The target is a DUF6892 domain-containing protein from Amycolatopsis.

Target sequence: MFRDFNFKLLVIDKLMYQDKLIQPRFQIAEVLHAKGATGDLWEYLDEQDLLYTVLDEARQYFTDLEFTPDQLAAVDELITDGGLDIYHQCSPFWDGEDDLFDITSLDDLALLPNLRVIHDIAGSIMAVPGAEDTLKARGIAVE

Starting minibinder sequence: TYLEEALARVDAVLDRLSGVTGPDDLRRIFGGFVTSPALADELFKALNAIRAAKDTNDPKALRAAFAAAHIFEELLN

Predicted complex (target, then binder):
């Protein structure tokens, strides 16, 4: 069970969007279209004050998503990149300027037995207090 | 590396939008996807943020540039 939703998103991105081990992928545009959002998506979200939020449909889906032990074991690397598919599935117009997807805990590293390297391009992992010591203790490289 | 790949994606976006000098250019290029003047203004600000971040090594600026580049990739494809 994941304790940090935003850390879980990195795992989902790896398994669903990068490696395609979880299928079919969640596509927020299809979900919103099925609910009647057929016009300009930006205006649809702006009118509801949702532009800079995690949309409820994505939050519910990813919160409820469960992994098998084999899926968790398949996570051998993670990438923190502002351009990950998962972020735009949660918030289609997220521009990387706020803390919406900031990670606050690395406790969930314990769930990933084969994780060996984190490509911390966005600096999201190293921004967590104590991250360097935590990663060293677990034998995880940061690149 | 993943950083090199992310920077290459940013470069590709910037090359395809190299002629954009204002929000009206984005409305012309993206037509039916960018019909709102407010969206065009926001996208133009984002494009300039990408252009500025390319010359820095500030991780927060690069994060925003990579997020914004993803939006443009979706519009271009």
């Amino acid at each position: 069970m994941f304790r940090d939703f935003n850390f879980k998103l990195l795992v989902i991105d790896k398994l669903m969007y990068q490696d395609k081990l979880i299928q079919p992928r969640f596509q927020i545009a299809e979900v919103l279209h099925a609910k009647g959002a057929t016009g300009d998506l930006w205006e649809y979200l702006d009118e509801q004050d949702l532009l800079y939020t995690v949309l409820d449909e994505a939050r519910q889906y990813f919160t409820d998503l469960e992994f098998t032990p084999d899926q968790l074991a398949a996570v051998d690397e993670l990438i923190t990149d502002g351009g990950l598919d998962i972020y735009h599935q949660c918030s289609p117009f997220w521009d990387g300027e706020d803390d919406l997807f900031d990670i606050t805990s690395l406790d969930d590293l314990a769930l990933l037995p084969n994780l060996r390297v984190i490509h911390d391009i966005a600096g999201s992992i190293m921004a967590v207090p104590g991250a360097e010591d935590t990663l060293k203790a677990r034998g995880i490289a940061v690149e | 590396t993943y950083l090199e790949e992310a920077l290459a994606r940013v470069d590709a976006v910037l090359d395809r939008l190299s002629g954009v000098t204002g929000p009206d250019d984005l409305r012309r290029i993206f037509g039916g996807f960018v019909t709102s003047p407010a969206l065009a203004d926001e996208l133009f600000k984002a494009l300039n943020a990408i252009r500025a971040a390319k010359d820095t090594n500030d991780p927060k600026a690069l994060r925003a540039a990579f997020a914004a580049a993803h939006i443009f990739e979706e519009l271009l494809n």

All structures and binding changes described here are computational predictions, not experimental observations.

## Candidate 1: S36H/R63L

The binder's loop residue S36 touches target E43. On helix 4, R63 rests against target W94 and A122, hydrogen-bonds to the G96 and D98 backbone, and forms a salt bridge with D102. What does S36H/R63L do?

It scores below the starting design, which remains the current lead. H36 gains a hydrogen bond to target E43, while L63 touches W94, G96 and A122 but makes none of arginine's polar contacts. That loss probably outweighs the gain, though the edits are not tested separately.

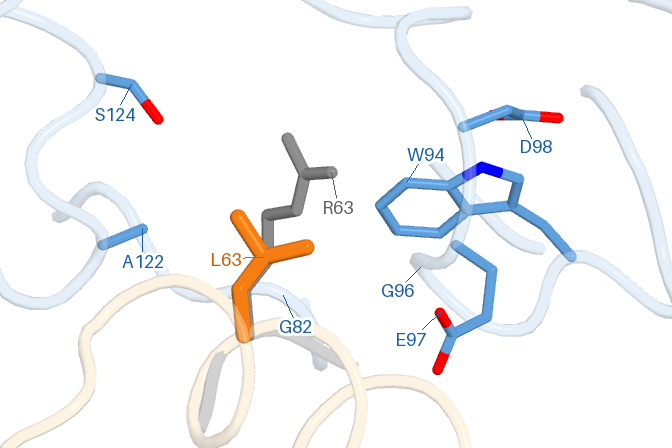
R63L, with the old side chain in gray, the new one in orange, and target residues including W94, G96, D98 and A122 in blue. Dashes in these pictures mark polar contacts in a single prediction; the text follows the consensus of the predictions, so the two can differ.

## Candidate 2: L39K

On binder helix 3, L39 lies against target W42. How does L39K fare, putting a charge beside that ring?

The edit is predicted to be harmless, and the current lead stays. K39 still touches target W42 and adds a salt bridge with D40, but binder T35 and S36 lose their contacts with target D40 and E43. The gains and losses may simply cancel.

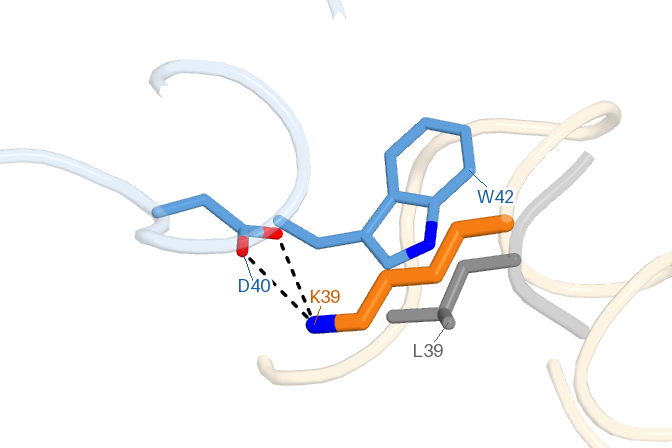
L39K beside target D40 and W42.

## Candidate 3: A67Y/H70Q

On helix 4, binder A67 nestles against target G82, W94 and D95, its backbone hydrogen-bonded to H88. Binder H70 touches target G83 and hydrogen-bonds to D85 and H88. What follows from A67Y/H70Q?

The candidate scores far below the current lead, and no reliable bound structure emerges. Tyrosine may be too large for alanine's space, and glutamine may not reproduce histidine's bonds. Either could be responsible.

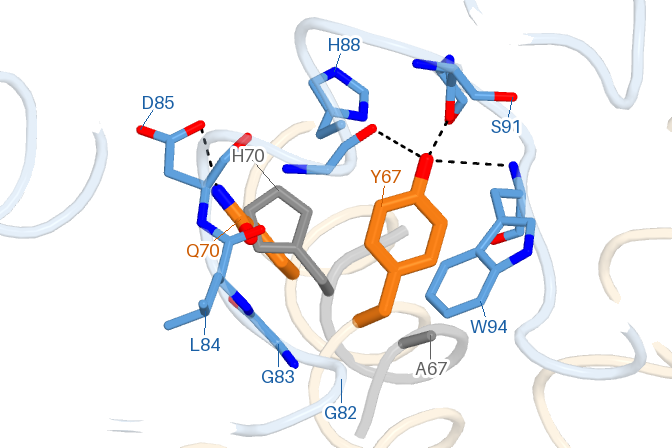
A67Y/H70Q among target G82, G83, D85, H88 and W94.

## Candidate 4: I71E

Binder I71, also on helix 4, leans on target F93. What is the effect of I71E?

This single edit is predicted to be very harmful, leaving the binder's placement uncertain. Glutamate likely spoils a hydrophobic contact, since a carboxylate pays to shed its water and gets little back from a phenyl ring.

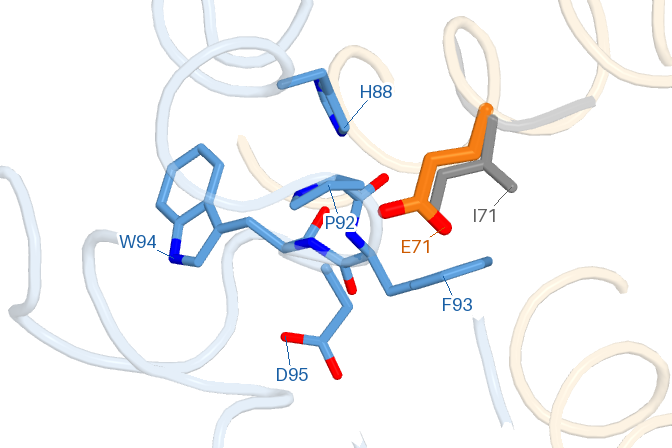
I71E laid onto the earlier design's pose, near target H88, P92, F93 and W94.

## Candidate 5: Y2H/F66Y/I71V

On helix 1, binder Y2 hydrogen-bonds to target E77 and touches I79 and H119. On helix 4, F66 sits against target D81, G82 and I121, and I71 against F93. Where does Y2H/F66Y/I71V land?

It scores below the current lead. H2 keeps target I79 and H119 but loses E77, Y66 retains the same neighbors, and V71 leaves target F93, only grazing H88, P92 and W94. The shorter side chains at 2 and 71 are the likeliest causes, though neither is isolated.

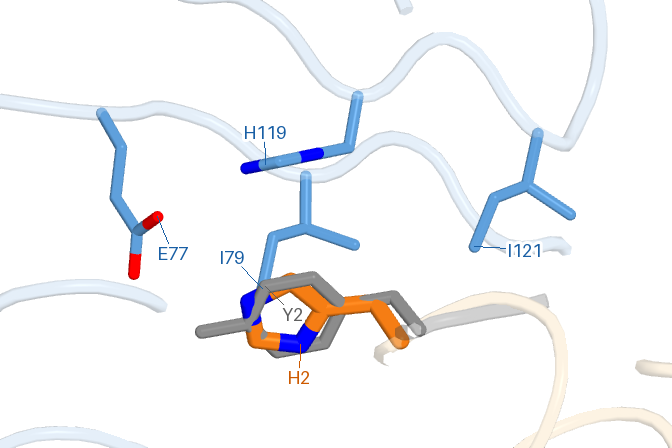
Y2H with target E77, I79, H119 and I121.

## Candidate 6: R63G/F66Y/I71K

Along helix 4, binder R63 pairs with target D102, F66 covers target G82 and I121, and I71 meets target F93. What happens with R63G/F66Y/I71K?

Together the edits are predicted to be very harmful, and the complex is too uncertain to read contacts from. Glycine removes the salt-bridging side chain and tends to loosen a helix, while lysine puts a charge at a hydrophobic contact. Both plausibly contribute.

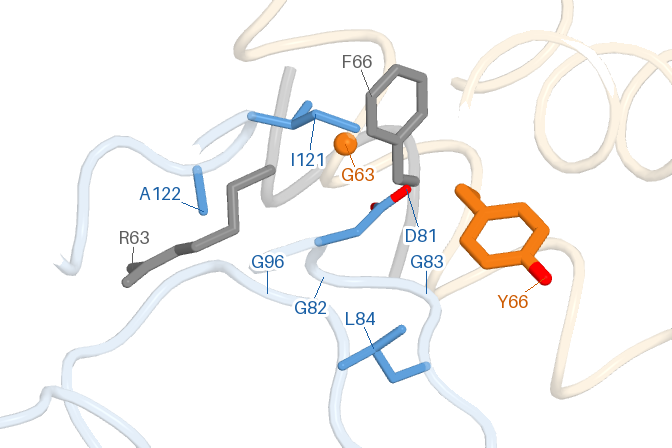
R63G/F66Y near target D81, G82, G96, I121 and A122.

## Candidate 7: A64K/A67S/F72L

On the same binder helix, A64 touches target G96 and E97, A67 fits against target G82, W94 and D95, and F72 has no lasting partner on the target. How does A64K/A67S/F72L compare?

It scores below the current lead. K64 gains a salt bridge with target E97, S67 hydrogen-bonds to target H88 and the W94 backbone, and L72 stays out of the interface. Meanwhile, binder R9 loses its salt bridge with target D81. That loss, the cost of burying a hydroxyl, or altered packing within the binder could outweigh the new bonds.

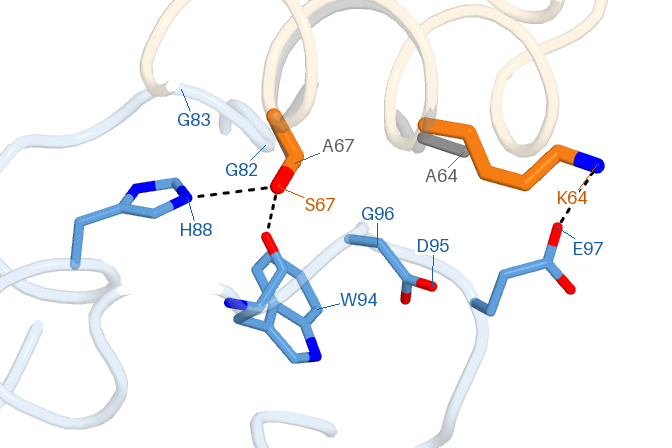
A64K/A67S with target H88, W94, D95, G96 and E97.

## Candidate 8: Y2R/R63K

Binder Y2 hydrogen-bonds to target E77, while R63 reaches target D102 and the backbone of G96 and D98. What comes of Y2R/R63K?

The pair is predicted to be helpful, and this candidate becomes the current lead. R2 forms a salt bridge with target E77 and keeps I79 and H119, although it comes near the target's positive K14. K63 holds on to target D102 and D98 but drops the hydrogen bond to G96. The new charge pair at position 2 seems the likelier source of the gain.

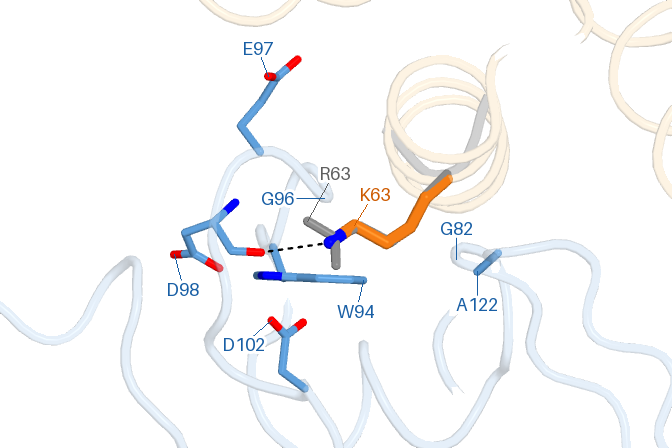
R63K among target W94, G96, D98, D102 and A122.

## Candidate 9: K63H/F66Y/A67K

Binder K63 now pairs with target D102, F66 lies on target D81, G82 and I121, and A67 sits against target W94 and D95. What does K63H/F66Y/A67K bring?

It scores far below the current lead, with no dependable binding arrangement. Histidine is shorter than lysine and mostly neutral, so it probably loses the salt bridge, and lysine at 67 may not fit. The share due to F66Y cannot be separated out.

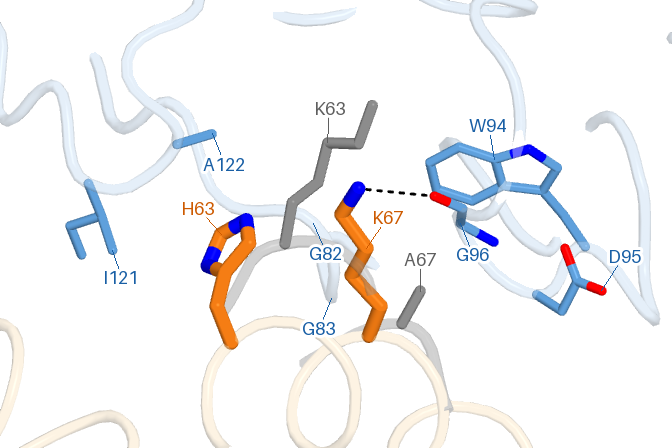
K63H/A67K near target G82, W94, D95, G96 and A122.

## Candidate 10: K63R

Besides its salt bridge with target D102, binder K63 touches target W94, G96 and A122 and bonds to the D98 backbone. What if K63R alone restores arginine?

The edit is predicted to be harmless, and the current lead keeps K63. R63 makes the same salt bridge and regains the bond to target G96, while binder I71 picks up target H88. Either positive residue appears to serve here, which points to Y2R as the useful edit in candidate 8.

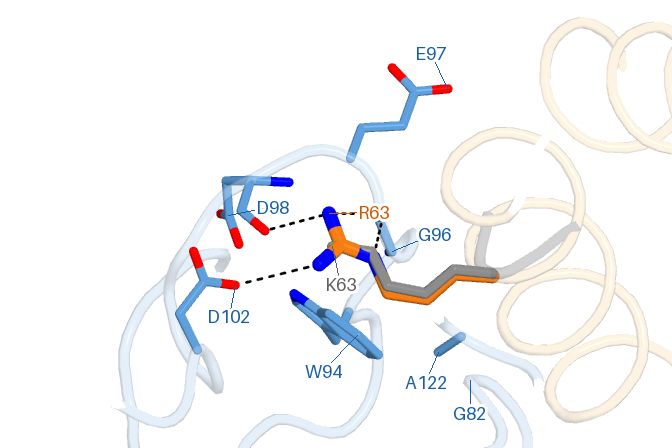
K63R with target W94, G96, D98, D102 and A122.

## Candidate 11: R2E/A64L

Binder R2 pairs with target E77, and A64 lies against target G96 and E97. How does the design respond to R2E/A64L?

The result scores far below the current lead, and the binder cannot be placed with confidence. E2 would face another negative charge at target E77, and leucine may crowd the target loop around G96. This pairing cannot tell the two effects apart.

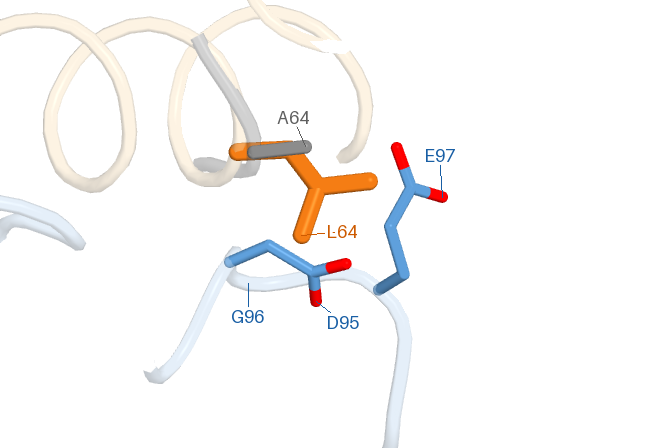
A64L laid onto the earlier design's pose, beside target D95, G96 and E97.

## Candidate 12: S36E/L39A

In the current lead, the binder's loop residue S36 and helix 3 residue L39 both touch target W42. What does S36E/L39A change?

It scores about level with the current lead and is not carried forward. A39 still reaches target W42, and the backbones of binder T35 and E36 hydrogen-bond to target D40. E36 also sits near the like-charged target E43, perhaps offsetting those bonds. A large side chain at 39 appears unnecessary.

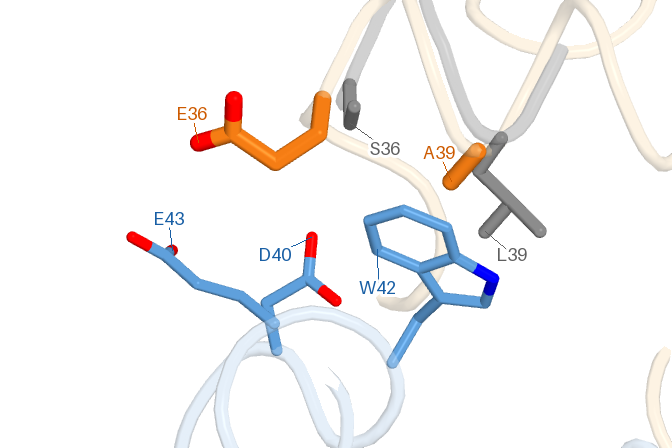
S36E/L39A beside target D40, W42 and E43.

## Candidate 13: P59Y/K63I

On helix 4, binder P59 touches target A122, as does K63, which also bridges to target D102. What is the outcome of P59Y/K63I?

The combination is predicted to be very harmful and yields no trustworthy complex. Isoleucine cannot form a salt bridge, and tyrosine adds bulk nearby. Every candidate so far without lysine or arginine at 63 has fallen behind, suggesting that the charge matters, although each carries other edits too.

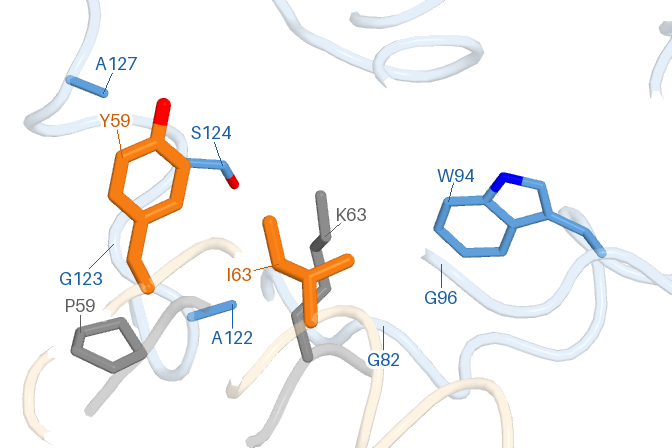
P59Y/K63I near target W94, G96, A122, G123 and S124.

## Candidate 14: A68K

Binder A68 sits on helix 4 but makes no consistent contact with the target. What does A68K do there?

It scores above the current lead and takes its place. K68 lies along target D95, hydrogen-bonds to its backbone and forms a salt bridge with E97. The long, positive side chain likely helps by reaching an acidic loop that alanine cannot, without giving up an existing contact.

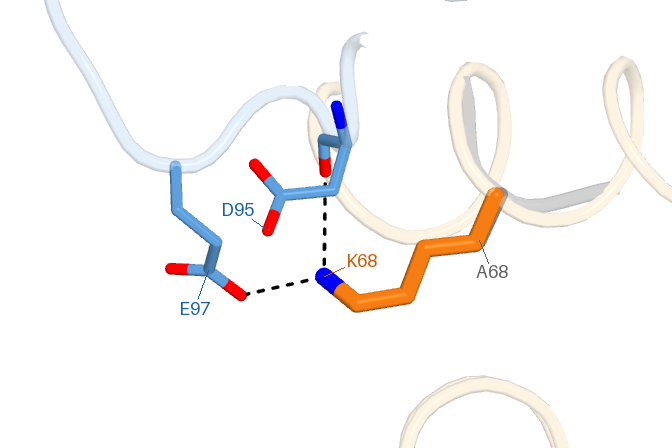
A68K with target D95 and E97.

## Candidate 15: T1S/F33K/L39G

At the binder's N-terminus, T1 has no regular target contact. Its loop residue F33 only brushes target D40, and L39 rests on target W42. How does T1S/F33K/L39G turn out?

The set is predicted to be helpful, and all three edits enter the current lead. S1 remains uninvolved, K33 skims target G39, D40 and L41, and binder G39 scarcely meets target W42. Elsewhere, binder A67 regains contact with target G82. These light contacts do not readily explain the gain, though extra positive charge may suit the acidic target.

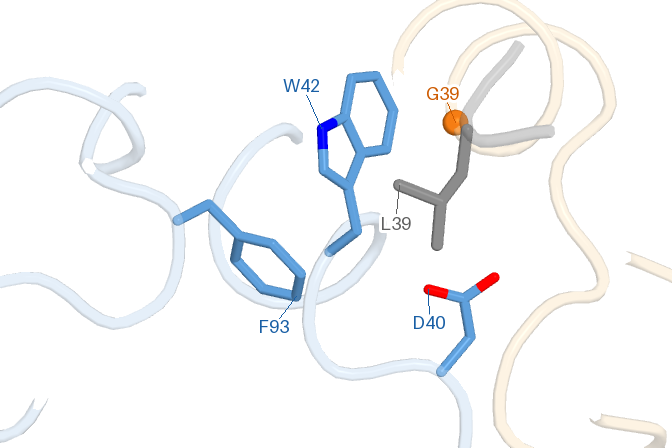
L39G near target D40, W42 and F93.

## Candidate 16: K33N/G39L

Binder K33 lightly touches the target loop around D40, and binder G39 just reaches target W42. What results from K33N/G39L?

This candidate scores below the current lead. L39 settles against target W42 and F93 and N33 grazes target D40, but binder K63 loses its salt bridge with target D102. Leucine may shift the binder, or the charge at 33 may be missed. Added packing does not guarantee a better prediction.

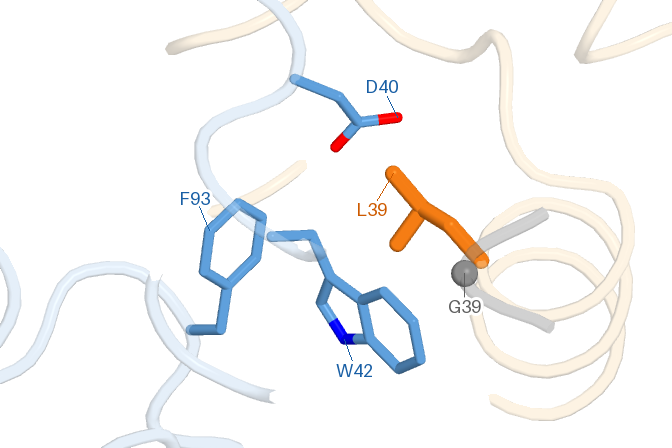
G39L near target D40, W42 and F93.

## Candidate 17: R2E

Binder R2 forms a salt bridge with target E77 and lies across I79 and H119. What does R2E do on its own?

It is predicted to be very harmful, so the current lead keeps R2. E2 makes no stable contact, and on helix 4, binder A64 and A67 lose touch with target E97 and G82, respectively. Repulsion from target E77 is the likely cause, and this edit alone could account for the result of candidate 11.

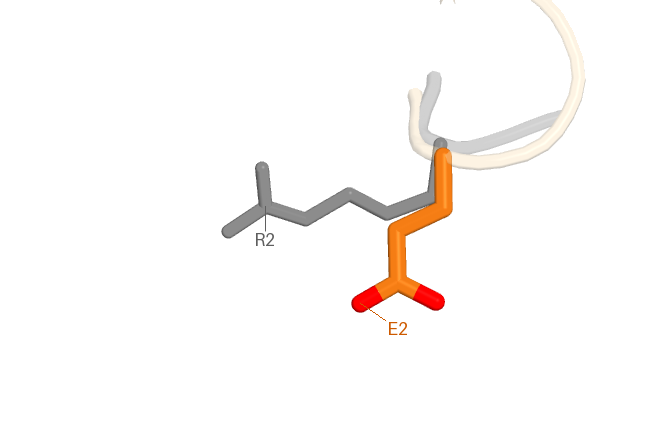
R2E, with the old binder laid onto the new pose and no target residue close enough to be drawn.

## What the predictions favor

The best design overall is candidate 15, which scores far above the start and differs from it by T1S/Y2R/F33K/L39G/R63K/A68K.

Final sequence: SRLEEALARVDAVLDRLSGVTGPDDLRRIFGGKVTSPAGADELFKALNAIRAAKDTNDPKALKAAFAKAHIFEELLN

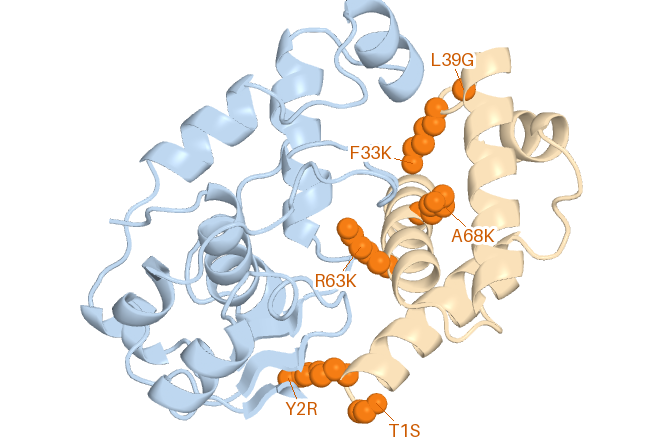
The whole final complex, with the target in pale blue, the binder in pale orange and side chains that differ from the start as orange spheres.

The predictions favor long, positive side chains aimed at particular target acids: arginine at binder position 2 for E77, lysine or arginine at 63 for D102, and lysine at 68 for E97 and the D95 backbone. Placement seems to matter, since the candidate that reaches E97 from position 64, alongside other edits, scores lower.

Helix 4 carries most of the modelled interface. The best design keeps aromatic F66 against target G82 and I121, small alanines at 64 and 67 against the loop from W94 to E97, H70 hydrogen-bonded to target G83 and D85, and hydrophobic I71 on target F93. The binder's positions 36 and 39, near target D40 and W42, are more tolerant, and lysine at 33 with glycine at 39 is part of the best combination tried.

The clearest thing to avoid is glutamate at binder position 2 or 71. Combined edits also argue, less directly, against removing the positive charge at 63 or placing a bulky side chain at 67.